One phenylalanine on a strand of the target faces the first helix of the binder, a bare aromatic ring with an acidic residue nearby. What should sit against it, and against the mixed greasy and charged surface around it? The target is the YCII-related domain-containing protein from Smittium mucronatum, and the binder is an 83-residue minibinder with three helices and a C-terminal loop. Structures and outcomes alike are computed by a structure prediction model; no experiment has checked them.

Target sequence: MDQRKFLAYVQDFTDEDCVNRRLSARGQHITNNSVLKNEGKSLIMGGALTDKNETMRGSALVYYAKDRVEVLELMEKDIYVKARVWNMATAAVFDITNEFSLAN
Starting binder sequence: SLEEVLILVLLALAILRDNIDKFTKEEKKQYEAFSKAKNKIQDKYESGELSDEEAEKELRKLFKDQKEFLEKAKDKVDYPVED

Predicted complex (target, then binder):
Amino acid sequence: MDQRKFLAYVQDFTDEDCVNRRLSARGQHITNNSVLKNEGKSLIMGGALTDKNETMRGSALVYYAKDRVEVLELMEKDIYVKARVWNMATAAVFDITNEFSLAN
Amino acid sequence: SLEEVLILVLLALAILRDNIDKFTKEEKKQYEAFSKAKNKIQDKYESGELSDEEAEKELRKLFKDQKEFLEKAKDKVDYPVED
């Protein structure tokens, strides 16, 4: 079964409290994703996306997965979903296997 | 697609931002140049100066430059799991 690289994008909710929910959950988010990267080998990287004013507006992550369904399942397990940080209705997933060379 | 490459450019900027404390003065200048280039492309696209195809082409060139920078700095750059 071939693993592929997927770029995942998701926007944060836009209410004023979202940044506080993100900051409160950030420690667990980093811990869980470090396990996905180092032990599970399912996550290559992730980063907070900011607007021109350096306000956090969402996330991009790169996953190893067999298909888009598996990527969405991994995202749904992220603490940021339960904490109502990620608005999963905005999620987009792109197969970038042949285009992505960061982190080799 | 235009959306895909914009997200890649933004992710590369996020990686650089997360590592900024490890960079020399010249590398910090390069980060700022990438950020300004991204903003300029977005402004031209939003104003209608660039079509979807033209904006995508400019963003792909920027992403190529970002990749080259990250490859040169690979011994010091950590790729985060944080967002």

That phenylalanine is the target's F94, and the acid is E99. In the starting model, binder helix 1 lies over the target's strands, helix 2 passes K52, helix 3 meets L102, and the binder's loop runs along R22, R26 and K37. Each trial changes the reference, meaning the best design so far, which at first is the starting design.

Problem: L8F + A14L enlarges two side chains on the binder's helix 1. Does the helix still fit?

Solution: This trial underperforms the reference in silico by a wide margin, and the reference stays. Binder L8 had packed against the target's L7 and F100, and A14 against G47. With both swaps the model gives no trustworthy placement, so no new contacts can be read. Leucine's extra bulk beside G47 may be part of the trouble.

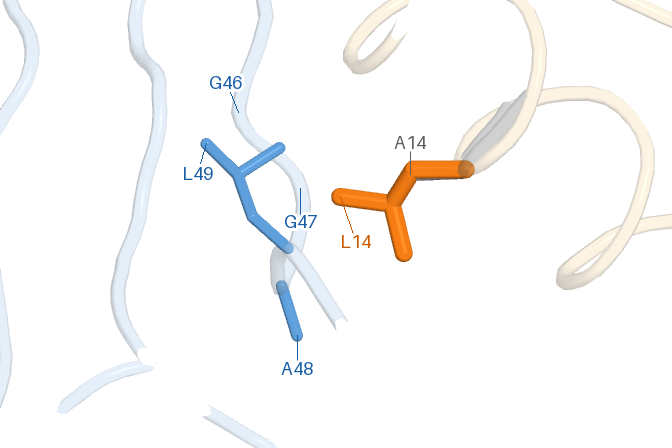
Close-up of A14L, laid onto the earlier design's pose, with the old side chain gray, the new one orange and the target's G46, G47, A48 and L49 blue. Only one of the repeated predictions is pictured each time, with dashes for its possible hydrogen bonds; the description keeps to bonds found in a majority of the models.

Problem: L10M + L11I + I15M reshapes the greasy face of helix 1, while E46P puts a proline in helix 2. What happens to the binder?

Solution: It falls far short of the reference in silico, so none of the four swaps is kept. Before, binder L10 sat on the target's L49, L11 on M45 and A60, and I15 on M45, with E46 just grazing K52. Afterwards the placement is again too uncertain to read. Proline tends to break helices, a likely contributor, though the swaps came together.

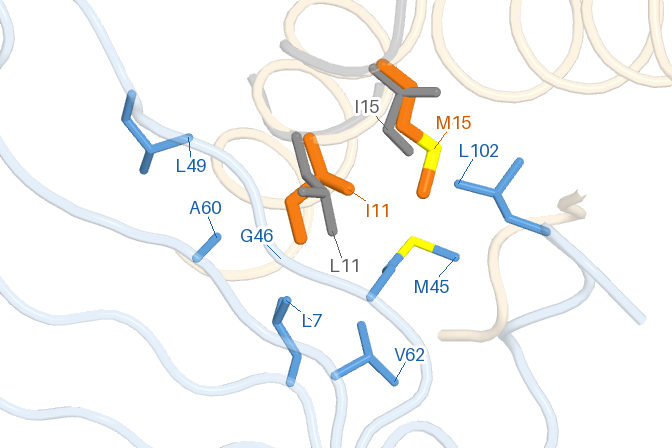
Close-up of L11I and I15M, laid onto the earlier design's pose, near the target's L7, M45, G46, L49, A60, V62 and L102.

Problem: R60E reverses a charge on helix 3, and V81L lengthens a greasy side chain in the loop. Does the binder hold its place?

Solution: The trial underperforms in silico, and the reference stands. Binder R60 had only grazed the target's E99, while V81 nestled among I30, N33, S34, K37 and L43. In the new model the binder sits differently, and neither residue keeps a steady contact. Placing E60 near E99 would set like charges together, which may help push the binder away.

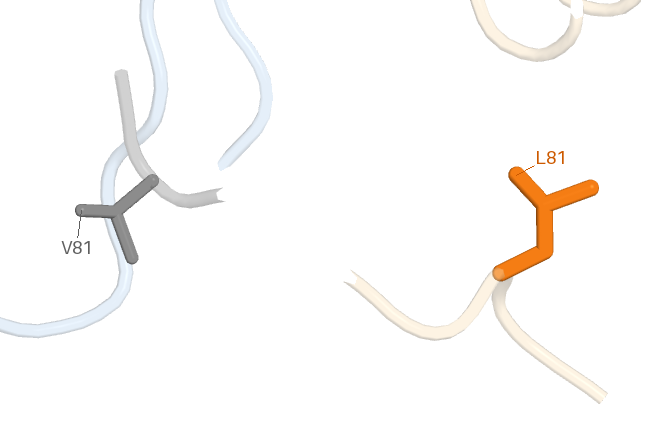
Close-up of V81L, with the old binder laid onto the new pose and no target residue close enough to be drawn.

Problem: E71L makes a helix 3 position greasy, and Y79M replaces a loop tyrosine with methionine. Is a flexible greasy chain as good as a ring?

Solution: The pair underperforms the reference in silico and is dropped. Binder Y79 had covered the target's M45, L102 and A103; M79 keeps only M45, though its backbone still hydrogen-bonds to K37. L71, at a position without steady contact before, now brushes L102. Methionine lacks the broad aromatic face of tyrosine, a plausible reason for the lost cover.

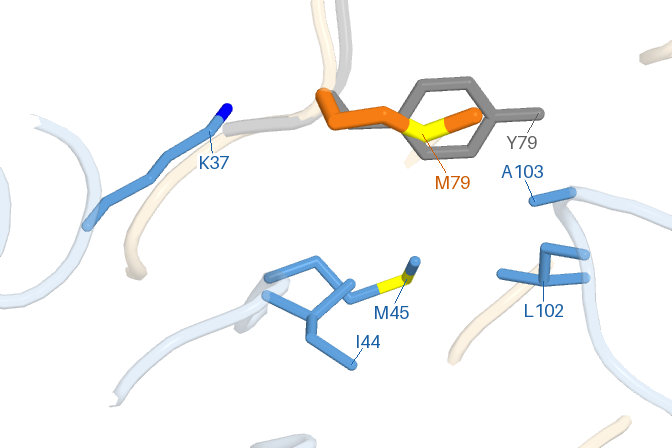
Close-up of Y79M with the target's K37, I44, M45, L102 and A103.

Problem: E4M trades an acid for a greasy side chain on helix 1, and D18N removes a charge further along. How does the design respond?

Solution: It outperforms the reference in silico, and both swaps are carried forward. Binder E4 had lain against the target's F94 and I96 with its negative charge close to E99. M4 keeps those two neighbors and rests on E99 as well. Removing the like charge probably helps. Position 18 has no steady contact before or after, so its share is unknown.

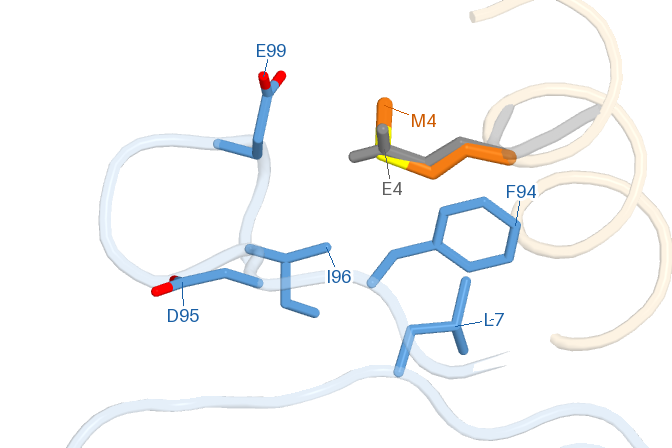
Close-up of E4M with the target's L7, F94, D95, I96 and E99.

Problem: E3T + L10M + L11T + I15M rewrites four positions on helix 1. Can the helix absorb it?

Solution: No: the set underperforms by a wide margin in silico. Binder M10 still meets the target's L49, and M15 gains firmer packing on M45. T11 keeps M45 and A60 but loses L102, while T3 only skims F94, where E3 had packed. Threonine is smaller and more polar than leucine, so it may suit that greasy patch less well. The loop also loses backbone hydrogen bonds from Y79 to K37 and from V81 to N33.

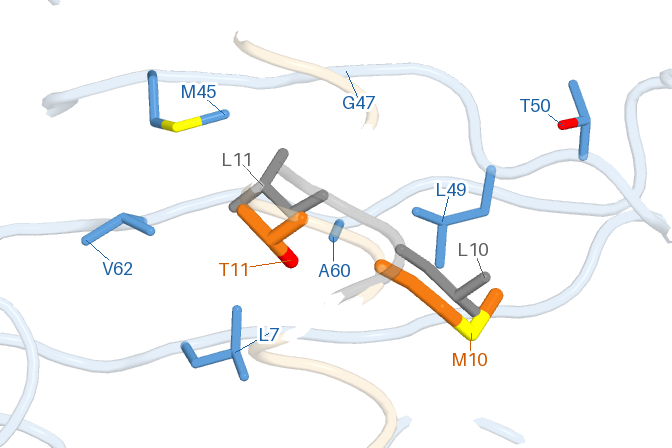
Close-up of L11T and L10M with the target's L7, M45, G47, L49, T50, A60 and V62.

Problem: K38E reverses a charge on helix 2, and L70M swaps one greasy side chain for another on helix 3. Better or worse?

Solution: Worse; the trial underperforms in silico and the reference is unchanged. Binder K38 had grazed the target's K52, and E38 has no steady contact. M70 packs more firmly on L102 than L70 did. The losses lie in the loop, where V81 gives up a backbone hydrogen bond to N33 and E82 its contacts with A48 and L61. The contacts at the swapped positions do not explain the result.

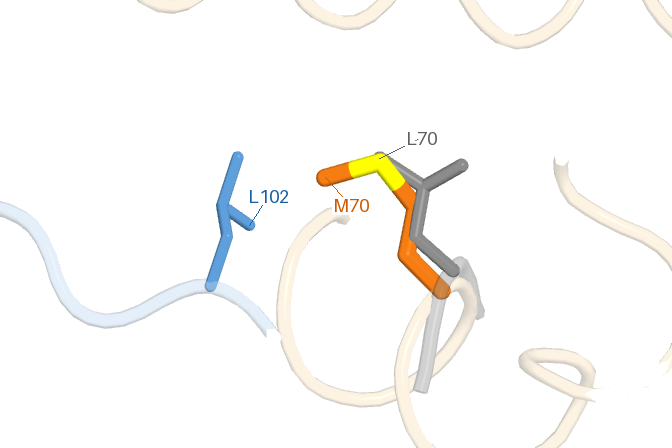
Close-up of L70M with the target's L102.

Problem: A14Y puts a large ring on helix 1, and V81D puts an acid in the loop. Could a new charge pay for lost grease?

Solution: Apparently not, since the pair underperforms far below the reference in silico. Binder D81 forms a salt bridge with the target's K37, but V81's packing on I30, N33, K37 and L43 disappears. Y14 still touches G47 and adds A48. A charged side chain is probably a poor stand-in for valine beside I30 and L43, though Y14 may share the blame.

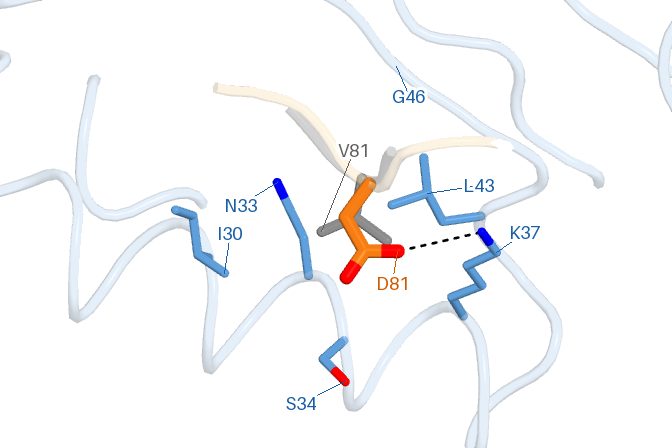
Close-up of V81D with the target's I30, N33, S34, K37, L43 and G46.

Problem: F63Y adds a hydroxyl on helix 3, and K67W replaces a lysine one turn later. Does the extra polarity and aromatic surface matter?

Solution: The trial performs level with the reference in silico, so neither swap is adopted. Binder Y63 keeps F63's packing on the target's F100 and L102, and its side chain adds a hydrogen bond to the backbone of F100. W67 merely brushes S101 and L102, whereas K67 had packed on F100. Gain and loss may roughly cancel.

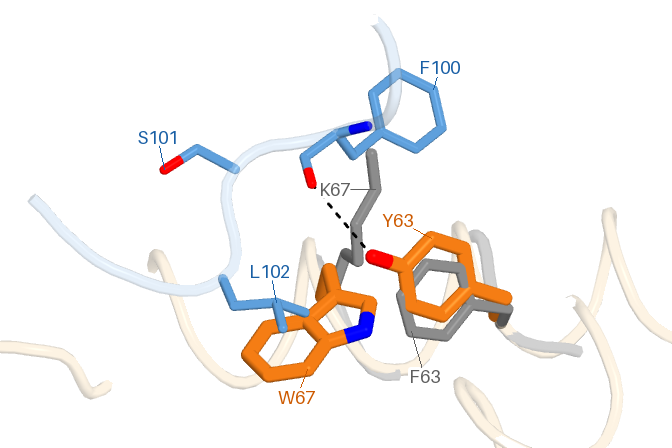
Close-up of F63Y and K67W with the target's F100, S101 and L102.

Problem: S35R adds a positive charge to helix 2, and D83S shrinks and neutralizes the binder's last residue. What does the loop's end do?

Solution: The design outperforms the reference in silico, and both swaps are kept. Binder D83 had a salt bridge with the target's R26. S83 instead packs on G46, G47 and L61, its side chain hydrogen-bonds to H29, and its backbone does so to R22 and H29. A small, uncharged residue may settle more easily beside the glycines. R35 just reaches E54, and E82 now pairs with R26 rather than R22.

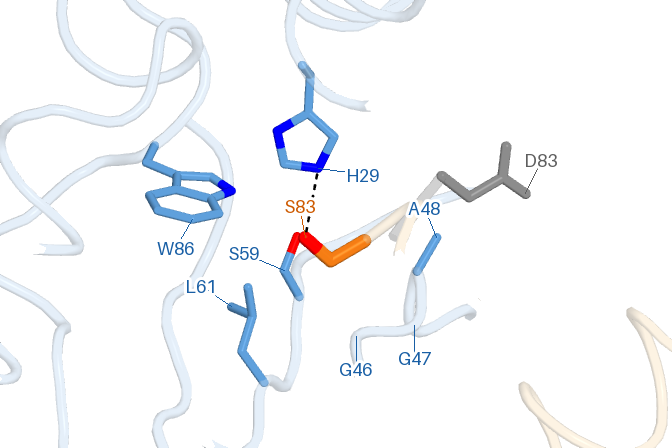
Close-up of D83S with the target's H29, G46, G47, A48, S59, L61 and W86.

Problem: N39D adds an acid on helix 2, and E71K turns a negative charge positive on helix 3. Is the added acid useful near a lysine?

Solution: The trial underperforms by a large margin in silico and is set aside. Binder N39 had brushed the target's K52, yet D39 finds no steady contact, and position 71 has none before or after. The whole binder is placed differently. An acid near K52 sounds favorable, so the contacts leave this failure unexplained.

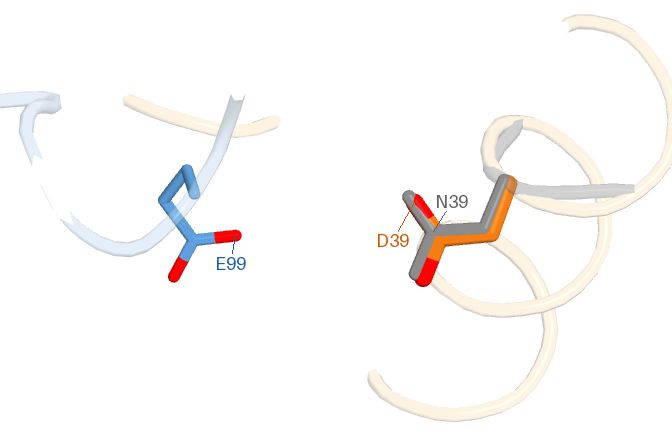
Close-up of N39D, with the old binder laid onto the new pose, and the target's E99.

Problem: Y79I removes the loop's ring, and S83Q lengthens its final side chain. Does the loop keep its grip?

Solution: It does not in the model, and the design underperforms the reference heavily in silico. Binder Y79 had packed on the target's M45, L102 and A103, with hydrogen bonds to K37 and L102; I79 touches only Y9. Q83 grazes D51, having lost S83's contacts with R22, H29, G46, G47 and L61. The binder shifts. Isoleucine offers neither ring nor hydroxyl, which may be part of the cause.

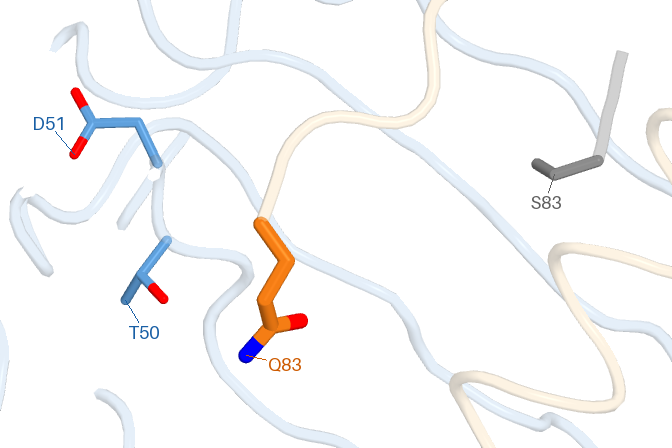
Close-up of S83Q, with the old binder laid onto the new pose, and the target's T50 and D51.

Problem: E3R + I20L + P80S + E82K makes two charge reversals, one conservative change and one proline removal. Which way does the balance tip?

Solution: The set outperforms the reference in silico, and all four swaps carry forward. Binder R3 still packs on the target's F94, and position 20 has no steady contact either way. S80 loses P80's backbone hydrogen bond with G46. K82 gives up E82's salt bridge with R26 and its packing on I30, leaving a backbone hydrogen bond to R26. These contacts look weaker, so they do not explain the gain, and no single swap can be credited.

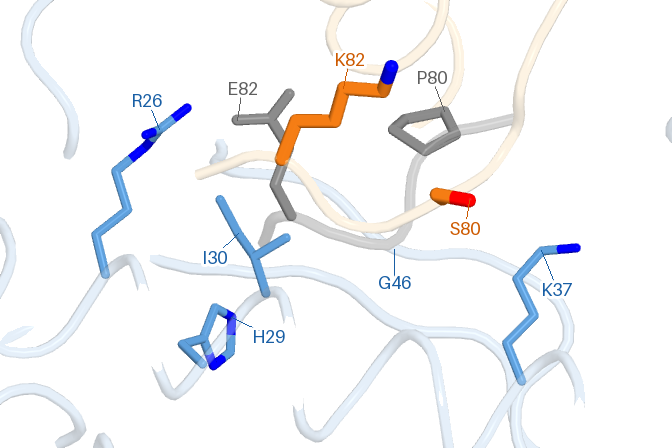
Close-up of E82K and P80S with the target's R26, H29, I30, K37 and G46.

Problem: I7K places a charge on helix 1, and K82F places a ring in the loop. Does a larger contact surface win?

Solution: Not here; the pair underperforms in silico. Binder F82 packs on the target's N33, S34, K37, L43, M45 and G46, far more than K82 touched. K7, however, keeps L7 and Y9 but loses F94, and E46 loses its salt bridge with K52. Lysine's charge is probably a poor match for the greasy surface that I7 covered.

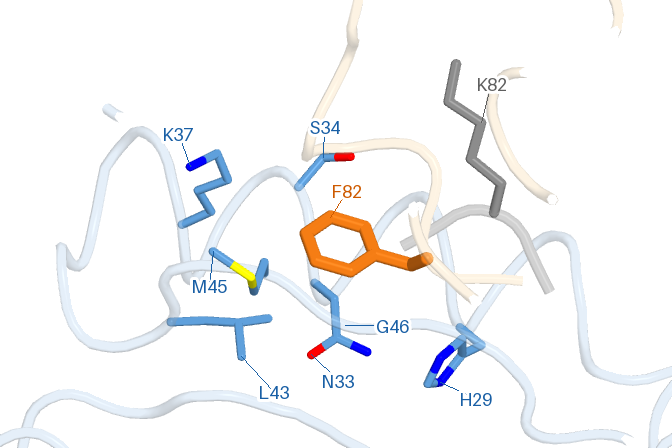
Close-up of K82F with the target's H29, N33, S34, K37, L43, M45 and G46.

Problem: L70M revisits helix 3, and Y79F removes only the hydroxyl from the loop tyrosine. Is the ring enough?

Solution: This trial underperforms the reference in silico. Binder F79 packs on the target's M45, A103 and N104 just as Y79 did, and M70 stays on L102. V81 trades H29 for L43 and M45, while Q42 loses K52. The swapped residues keep their contacts, so the drop is not explained by them.

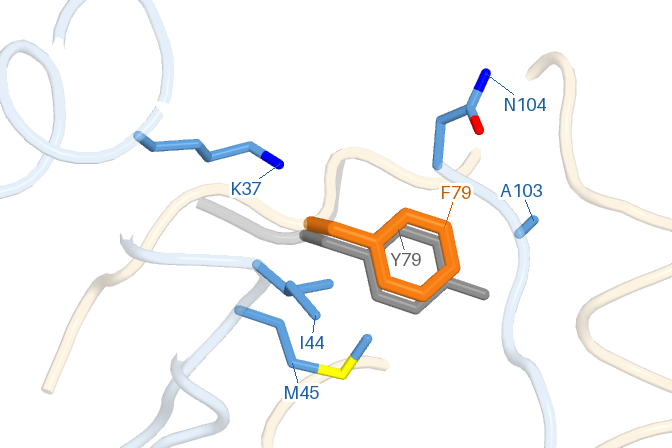
Close-up of Y79F with the target's K37, I44, M45, A103 and N104.

Problem: A14T + D43N + S80L + S83D alters both helices 1 and 2 and returns an acid to the loop's end. What comes of it?

Solution: It underperforms by a wide margin in silico. Binder D43's salt bridge with the target's K52 becomes a hydrogen bond from N43, plausibly a weaker hold without the opposite charge. T14 stays on G47 and adds a hydrogen bond to A48's backbone, L80 packs on N33 and S34, and D83 pairs with R26 but loses S83's backbone bonds to R22 and Y80. The four effects cannot be separated.

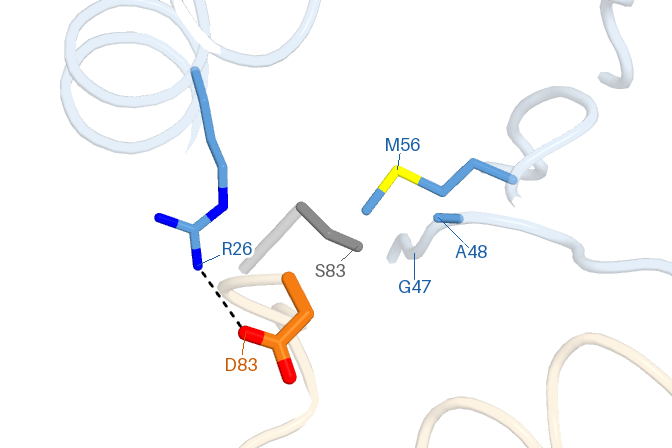
Close-up of S83D with the target's R26, G47, A48 and M56.

Problem: I7T makes a helix 1 position smaller and more polar, and V81I slightly enlarges the loop's valine. Does either change register?

Solution: Hardly: the trial is on a par with the reference in silico, which remains in place. Binder T7 keeps the target's L7 and Y9 but loses F94. I81 holds N33 and G46, leaves H29, and adds L43 and L61. Isoleucine is as greasy as valine, so the loop's packing may compensate.

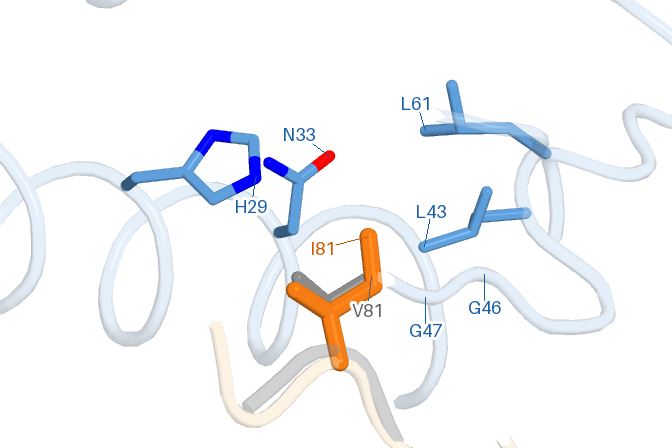
Close-up of V81I with the target's H29, N33, L43, G46, G47 and L61.

Problem: R17Q removes a charge from helix 1, and E46G removes a side chain from helix 2. How much do their polar contacts matter?

Solution: Little, by this prediction, as the design equals the reference in silico without replacing it. Binder R17 had hydrogen bonds to the target's T50 and the backbone of A48; Q17 only brushes T50 and E54. E46's salt bridge with K52 goes too. The binder's acidic D43 may still satisfy that lysine.

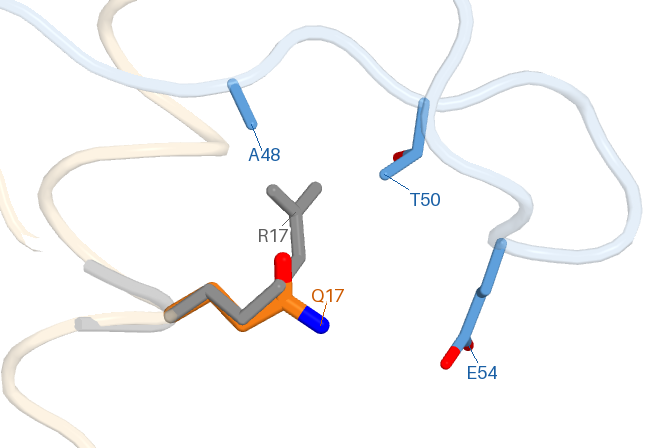
Close-up of R17Q with the target's A48, T50 and E54.

Problem: L11F + N18Y + F63Y + S83W adds bulk or a hydroxyl at four places. Does filling more space help?

Solution: The set underperforms far below the reference in silico. Binder W83 covers the target's H29, I30, N33, L43, M45, G46 and L61, and F11 adds V62. Yet L8 loses F100, A14 loses G47, and R17 loses its bond to A48's backbone. The added bulk may displace helix 1, though no one swap can be blamed.

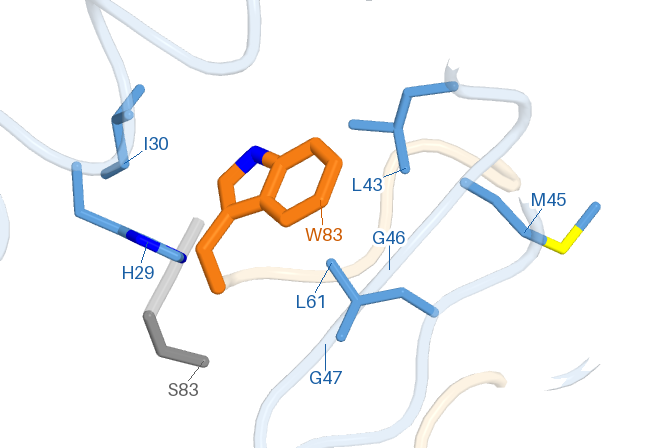
Close-up of S83W with the target's H29, I30, L43, M45, G46, G47 and L61.

The overall best is therefore the design that gained E3R + I20L + P80S + E82K, on top of E4M + D18N and S35R + D83S. It outperforms the starting design in silico by a wide margin, and its interface is modelled with confidence.

Final binder sequence: SLRMVLILVLLALAILRNNLDKFTKEEKKQYEAFRKAKNKIQDKYESGELSDEEAEKELRKLFKDQKEFLEKAKDKVDYSVKS

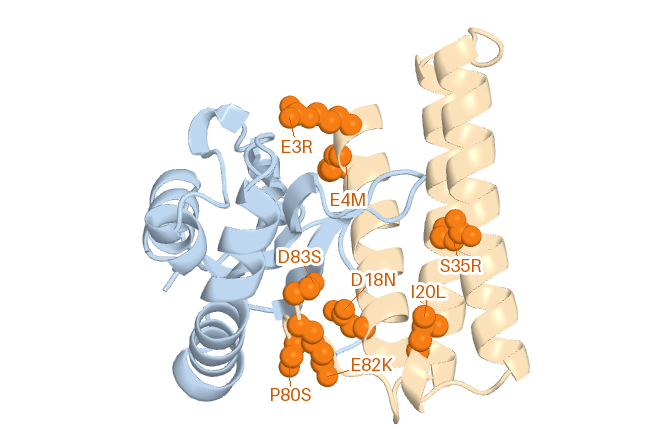
The whole final complex, with the target pale blue, the binder pale orange and the side chains that differ from the start shown as orange spheres.

For this target, the predictions favor a greasy helix 1. Binder L10, L11 and I15 cover the target's L49, M45 and A60, and every trial that altered them fell far behind, always with other swaps present. Position 7 seems to want an uncharged side chain over L7 and Y9: threonine was tolerated, lysine was not, each in a pair. Methionine at position 4 suits F94 and I96 without setting an acid against E99. Position 14, beside G47, probably needs to stay small, since leucine, tyrosine and threonine all appeared in trials that did far worse.

In the loop, tyrosine is the favored residue at 79, over M45 and the target's C-terminal tail; methionine, isoleucine and phenylalanine all came with losses. Position 81 favors a greasy residue such as valine or isoleucine, not an acid. Position 83 favors small, neutral serine over aspartate, glutamine or tryptophan, again judged only in combinations. On helix 2, an acid at 43 matches K52, while R17 and E46 look dispensable. On helix 3, F63 and L70 give L102 greasy company. What to avoid is a negative charge near E99, a proline within helix 2, and bulk added merely to gain contacts. Whether any of these designs truly binds remains unknown.